User: Which surface of this DUF177 domain-containing protein from unclassified Lachnospiraceae does my 81-residue minibinder cover?

Target: MKIDLFDLVSNPGRELSREVPIEMSEFRTRTGEYPITEKSPMQLYVKNDKGRAITLRASSHISAIAPCDRCLTDVTIPLDLSYEREFSIENHTLVMEDLDEAEFIDGLILDTDQLVYDEILVNWPMKVLCKDDCKGICHKCGCNLNERTCACDRTVVDPRMAAIQDVFNKFKEV

Starting binder: KRKKRRKFLKEFLQEIVEIFKKYPDDDFPLERFIRDFFEDELFEELLKYFREHFGDDESDVRRFLMEFLFDLIADARELLQ

The predicted pose of the binder on its target:
């Protein structure tokens, strides 16, 4: 949803409080498309603080599904989205320096869909794990080692891992 | 010194991708390794570097780093095909 902030920026002390539906059904990245299975409406609040700045607050809760990075079992990722930032006002517009890191604002137009996307990205886990000690999939037979054991000999080291270890040891020296 | 560390880490990751190009049979170990290395070794060093040298907000740096991670994994997958 695109929201025009012109009236709010132009009138000191003016507030906007809105409940904005989240239309996104998938979080789409270069690595995959992750379904959103639960989403609350965004609680949006914007206030003109005495003509000096606007304060923008946005909060929501969503859940997404992504495969575990080690065993590929689907994992629910709960995300509590909470955004708050102040944007300075000069000459009846927002200061350019404050907008450099806010791609969801173009001039005085707030794009709430882009804000949701940016907040999901910031809060996305670097590793998606079904549990902290996930044993993963046996690389030889494909069985899920969290659910069963197999007779595969996993003591054989992947040749790529040995080469990587050598590079890593060499590059760790500063 | 920190600029040298950032360059070192970028070159390190590029070397890892090159090793997997030579052994193209499985992209799962590369992706898992990249995610483990990124979280365990790289993320905090980059966060500290950007905050100290550019005064960047933590959320802005996290957004950049997550985009970088997604790009790196996608590039690694393409190289292994």
């Amino acid at each position: 949803m695109k929201i025009d902030l012109f009236d709010l920026v132009s009138n000191p002390g003016r507030e906007l409080s809105r409940e904005v539906p989240i239309e996104m059904s998938e979080f789409r990245t270069r690595t995959g498309e992750y379904p959103i299975t639960e989403k609350s409406p965004m609680q949006l609040y914007v206030k003109n603080d005495k003509g000096r700045a606007i304060t923008l607050r946005a909060s929501s809760h969503i859940s997404a599904i992504a495969p575990c990075d080690r065993c590929l079992t689907d994992v629910t990722i709960p995300l509590d989205l909470s955004y708050e930032r102040e944007f300075s006002i000069e000459n009846h517009t927002l200061v350019m320096e404050d907008l450099d890191e806010a791609e969801f604002i173009d001039g005085l137009i707030l794009d709430t869909d882009q804000l949701v996307y940016d907040e999901i990205l910031v809060n996305w886990p670097m590793k998606v794990l079904c549990k902290d000690d996930c044993k993963g999939i046996c690389h030889k037979c494909g069985c899920n080692l969290n659910e069963r054991t197999c007779a595969c000999d996993r003591t054989v080291v992947d040749p790529r891992m040995a080469a990587i270890q050598d590079v890593f040891n060499k590059f760790k020296e500063v | 010194k920190r600029k040298k560390r950032r360059k070192f880490l970028k070159e390190f990751l590029q070397e890892i991708v090159e090793i997997f190009k030579k052994y193209p049979d499985d992209d799962f170990p590369l992706e898992r390794f990249i995610r483990d290395f990124f979280e365990d070794e790289l993320f905090e060093e980059l966060l500290k570097y950007f905050r100290e040298h550019f005064g960047d907000d933590e959320s802005d740096v996290r957004r950049f780093l997550m985009e970088f991670l997604f790009d790196l994994i996608a590039d690694a997958r393409e190289l292994l095909q």

Expert: Binder helix 1 lies along a hydrophobic target helix bearing I164, V167, F168 and F171. Helix 2 meets target M126 and the charged D69, R70 and K127. Helix 3 runs across target L121, V122 and W124 to R30 and T31. All structures and outcomes here come from comparing computed models of the interface, not from measurements.

User: I can only afford variants that improve binding. Does a binder with F37→E and R63→H qualify?

Expert: It doesn't; predicted binding falls sharply. Binder F37 has no steady contact, but R63 forms a salt bridge and backbone hydrogen bond with target E101 and rests against D118, L121 and V122. The variant cannot be placed reliably, and neither substitution can be blamed alone.

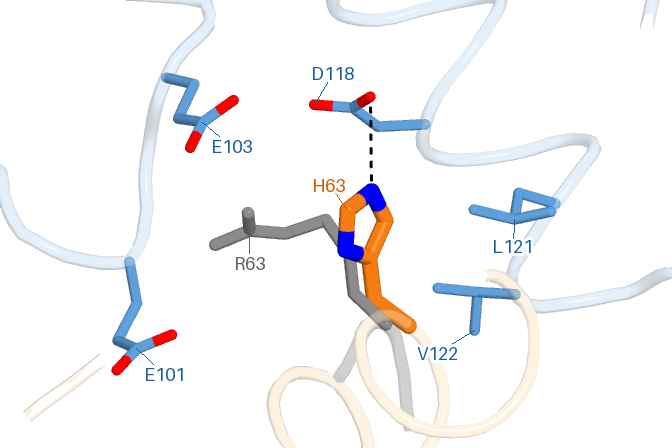
Binder R63→H, old side chain gray and new orange, with target E101, D118, L121 and V122 in blue. Here and below, any dashes link polar atoms that lie close in one sampled model; the text follows the consensus of the predictions, so the two can differ.

User: Does E67→D impair binding?

Expert: Yes, in the prediction. Binder E67 lies against target L121. Aspartate keeps the charge but is one carbon shorter, so reach may matter, though the variant's position is uncertain.

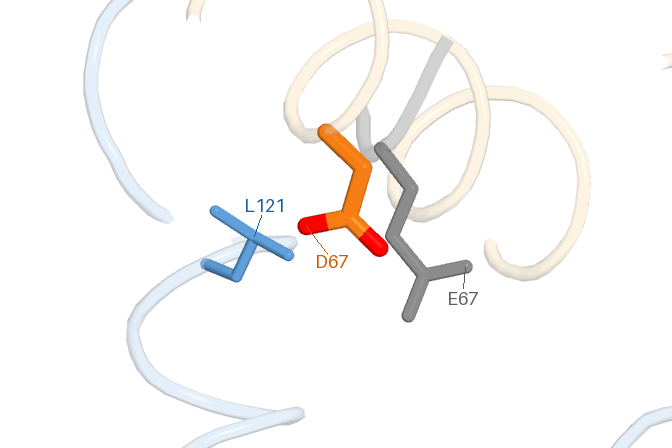
Binder E67→D beside target L121.

User: What verdict would you give D60→T with F70→N?

Expert: Unfavourable; modelled binding goes down, with no dependable pose. Binder D60 sits near the like-charged target E101, while F70 nestles among target F27, T29, T31, L121 and W124. Trading that ring for a small polar amide plausibly costs more than removing the repulsion saves.

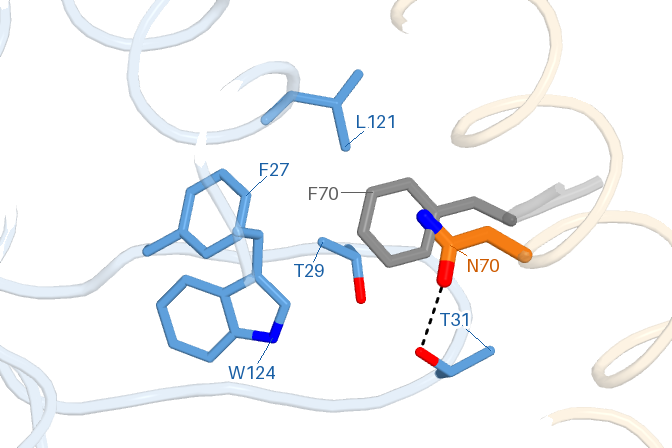
Binder F70→N among target F27, T29, T31, L121 and W124.

User: Is E39→R with E78→D worth my budget?

Expert: It isn't; expected binding drops. Binder E39 pairs with target K127, and E78 with target R30. Reversing one charge and shortening the other side chain could disrupt both salt bridges, but the new contacts are unresolved.

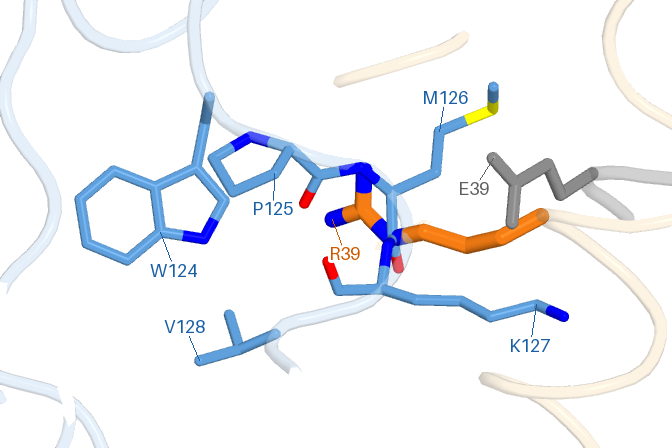
Binder E39→R, overlaid on the earlier pose, near target M126 and K127.

User: Does R32→E harm binding?

Expert: No, it greatly improves predicted binding. Binder R32 holds a positive charge against target R70; glutamate instead forms a salt bridge there and a hydrogen bond to target H139. Turning repulsion into attraction likely explains the gain, even though binder D40 and E78 lose salt bridges. This becomes the parent sequence, on which the next substitution is made.

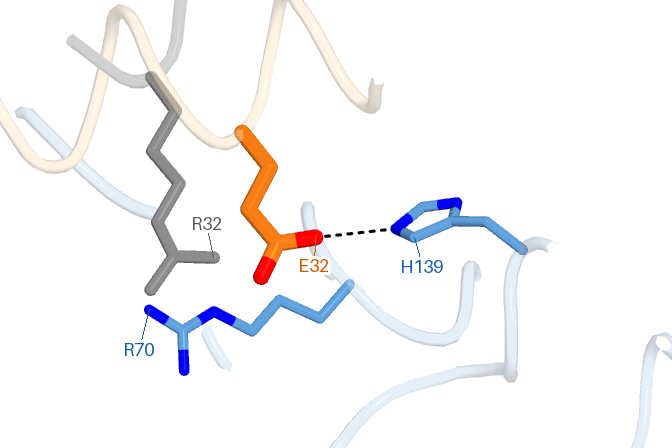
Binder R32→E with target R70 and H139.

User: How do you judge E45→R?

Expert: Neutral; computed binding is about flat. Both side chains touch target F168, but a salt bridge with target K172 becomes a like-charge pairing. New salt bridges elsewhere may compensate. The parent sequence keeps E45.

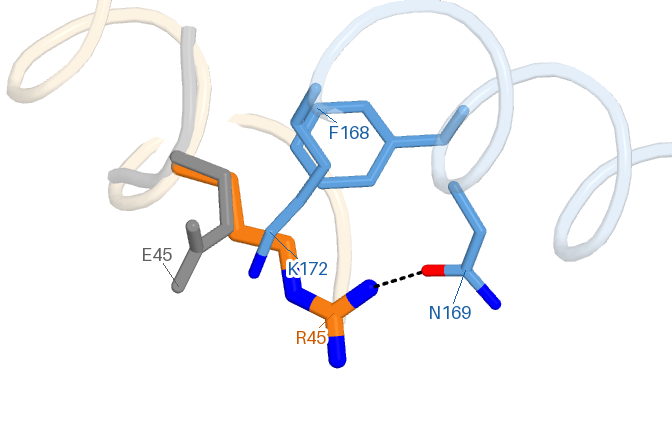
Binder E45→R near target F168, N169 and K172.

User: Does F37→Y with F43→P qualify as an improvement?

Expert: It doesn't; predicted binding plunges. In the parent sequence, F37 now contacts target M161 and I164, and F43 contacts target M126. The variant has no trustworthy placement. Proline probably distorts helix 2, though tyrosine's hydroxyl might also suit the hydrophobic patch poorly.

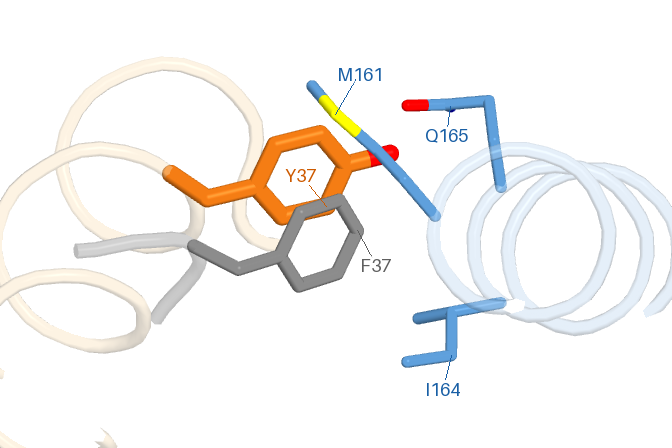
Binder F37→Y, overlaid on the earlier pose, with target M161, I164 and Q165.

User: Does E11→Y with F43→V weaken binding?

Expert: Yes, modelled binding is weaker. Binder Y11 engages target F171 more fully than glutamate does, and V43 still reaches target M126. However, binder R35 and E39 lose packing around target K127. Valine, smaller and less suited to helices, may unsettle helix 2, but this trial doesn't isolate it.

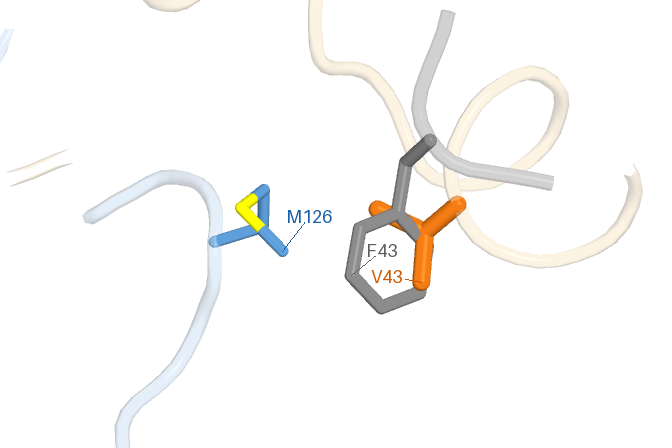
Binder F43→V beside target M126.

User: What is the verdict on H53→K?

Expert: Strongly unfavourable; expected binding falls far. Binder H53 only grazes target V174, whereas lysine hydrogen-bonds to its backbone. Binder R35 and E39 lose some packing, but the contacts don't clearly explain so large a drop.

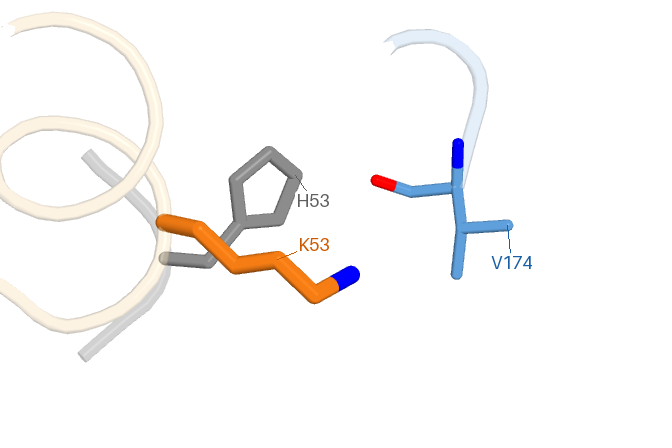
Binder H53→K beside target V174.

User: Should I spend on F43→Y with S59→R?

Expert: Yes; predicted binding goes up. Binder Y43 keeps an aromatic ring on target M126. Where S59 merely brushes target V122, arginine lies against target Y83 and V122 and forms a salt bridge with E119, the likelier source of the gain. Both substitutions enter the parent sequence.

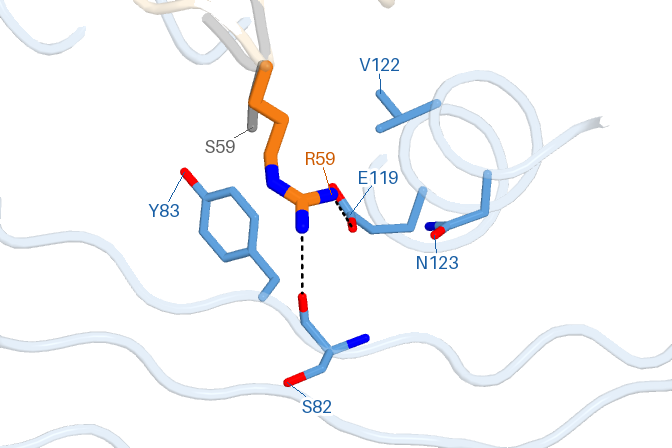
Binder S59→R with target Y83, E119 and V122.

User: Does R59→L impair binding?

Expert: Yes, severely, according to the model. Leucine loses target E119 and Y83 and scarcely reaches V122. This single substitution suggests that the site rewards arginine's length and charge, which hydrophobic bulk cannot replace.

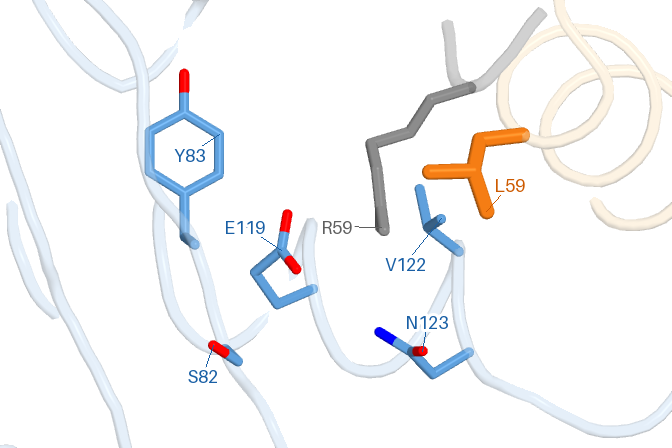
Binder R59→L with target Y83, E119 and V122.

User: How would you rate I73→F?

Expert: Very unfavourable; computed binding drops steeply. Binder I73 sits against target T31, which the larger phenylalanine hardly touches. The ring may be the wrong shape for this spot, and salt bridges gained elsewhere don't rescue it.

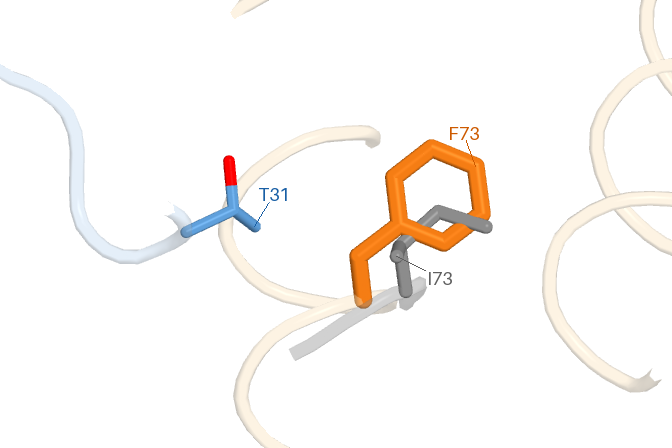
Binder I73→F beside target T31.

User: Does K1→D with E32→Q earn a place in my budget?

Expert: It doesn't; predicted binding declines. Binder position 1 loses only a faint contact with target E101. Binder Q32 still touches target R70 but lacks the salt bridge, suggesting that negative charge matters there, although two residues change together.

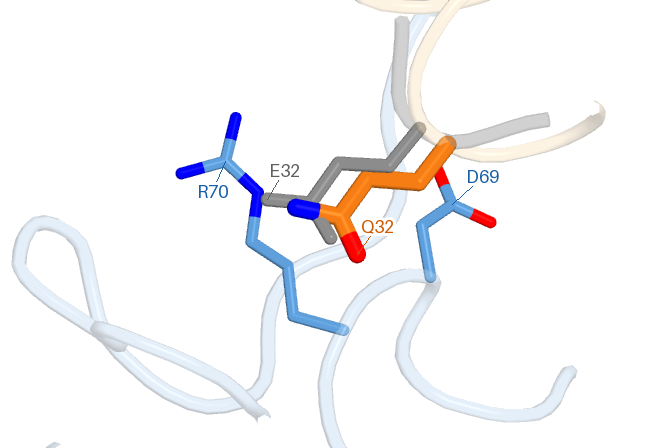
Binder E32→Q near target D69 and R70.

User: Does I19→L hurt binding?

Expert: No; modelled binding is left essentially intact. Leucine loses target R160 but keeps A163 and I164, so a similar hydrophobic side chain appears sufficient. The parent sequence retains I19.

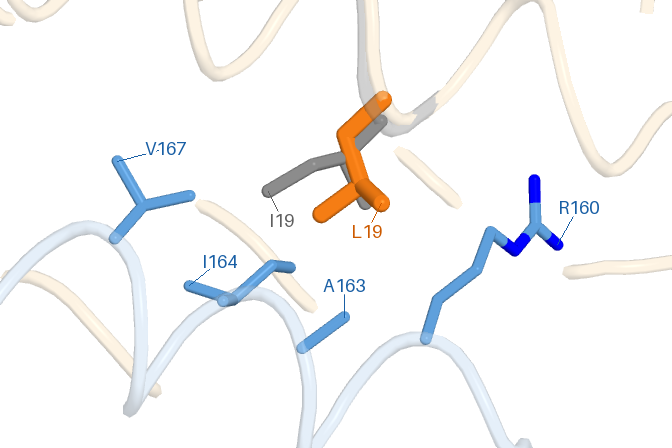
Binder I19→L with target R160, A163 and I164.

User: Your verdict on E15→Q with F33→K?

Expert: Favourable; expected binding rises. Binder Q15 preserves contacts with target V167 and F171. Position 33 exchanges hydrophobic contact with target M161 for a salt bridge to D158, despite the positive target R160 nearby. That pairing may help, as may added packing by binder F8, F12 and Y23, but neither substitution is tested alone. Both join the parent sequence.

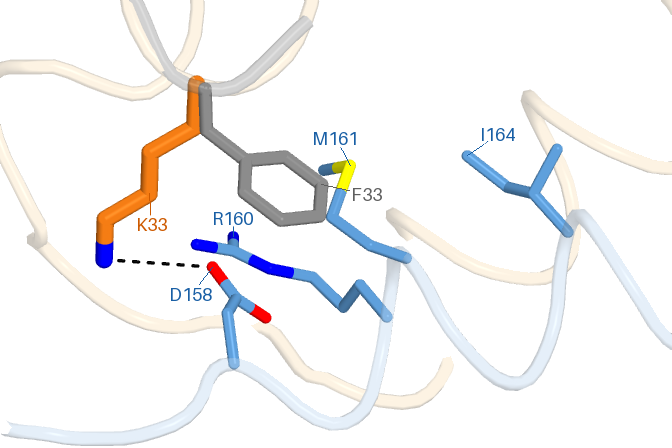
Binder F33→K with target D158, R160 and M161.

User: Would R6→K with R63→M justify the expense?

Expert: It wouldn't; predicted binding is roughly flat, so the parent sequence stands. Both binder arginines give up salt bridges with target E103. K6 makes no lasting contact, while M63 keeps target D118 and V122 and adds L121, perhaps offsetting the loss.

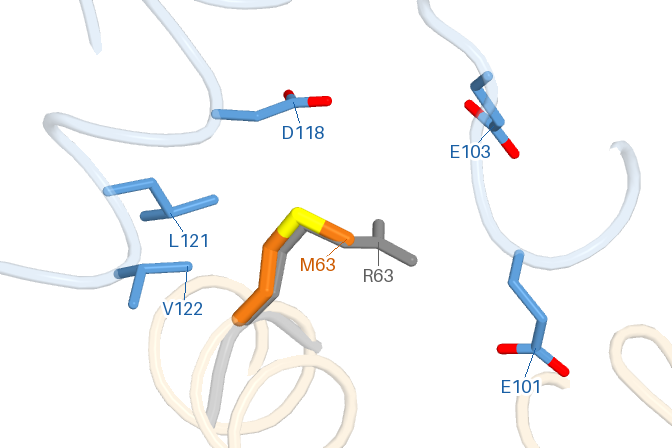
Binder R63→M with target E103, D118, L121 and V122.

User: Does F8→M with Y43→D impair binding?

Expert: Yes, computed binding is far weaker. Binder M8 keeps target F171 but loses F168, and D43 puts a charge against the hydrophobic target M126. Binder R2 also shifts from target E103 to E101. Losing either aromatic ring could be responsible.

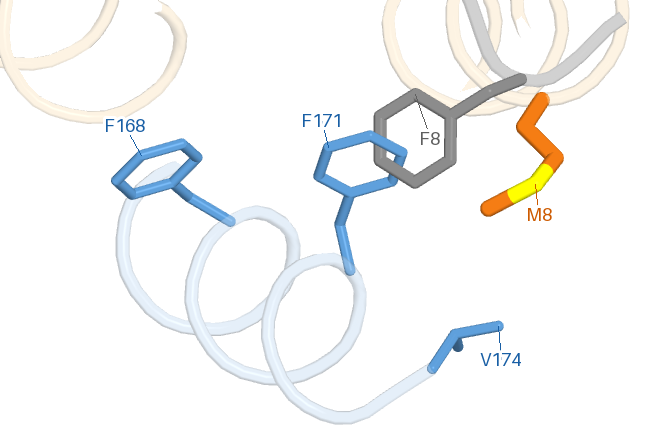
Binder F8→M with target F168, F171 and V174.

User: Which design comes out best overall?

Expert: The one carrying E15→Q, R32→E, F33→K, F43→Y and S59→R. Its interface is confidently modelled, and it is predicted to bind far better than the starting binder.

Final binder: KRKKRRKFLKEFLQQIVEIFKKYPDDDFPLEEKIRDFFEDELYEELLKYFREHFGDDERDVRRFLMEFLFDLIADARELLQ

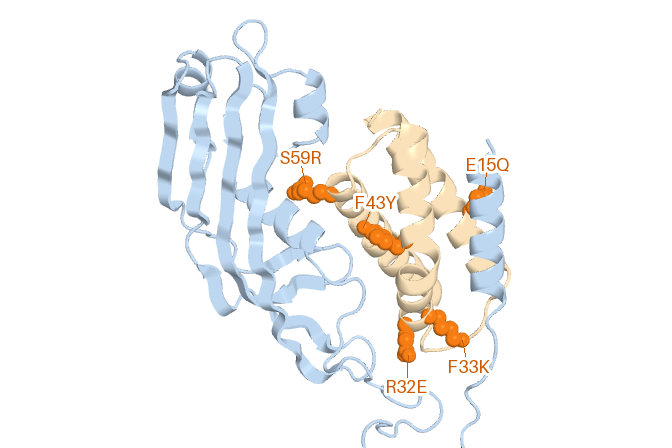
The final complex, target pale blue and binder pale orange, with substituted side chains as orange spheres.

User: What does this target want from a binder?

Expert: The predictions favour matched charges around hydrophobic contacts. The clearest evidence is for glutamate at binder position 32, facing target R70, and arginine at 59, reaching target E119. Paired substitutions also support lysine at 33 near target D158 and glutamate at 39 near target K127.

Less directly, they favour aromatic rings at binder position 8 against target F168 and F171, at 43 against target M126, and at 70 beside target L121 and W124. Binder position 19 accepts isoleucine or leucine, and 63 seems to suit a long side chain, arginine or methionine.

They argue against a positive charge facing target R70, and against proline, valine or aspartate at binder position 43, though each is tried alongside another substitution. They also disfavour shortening binder E67, enlarging I73 to phenylalanine, or replacing H53 with lysine.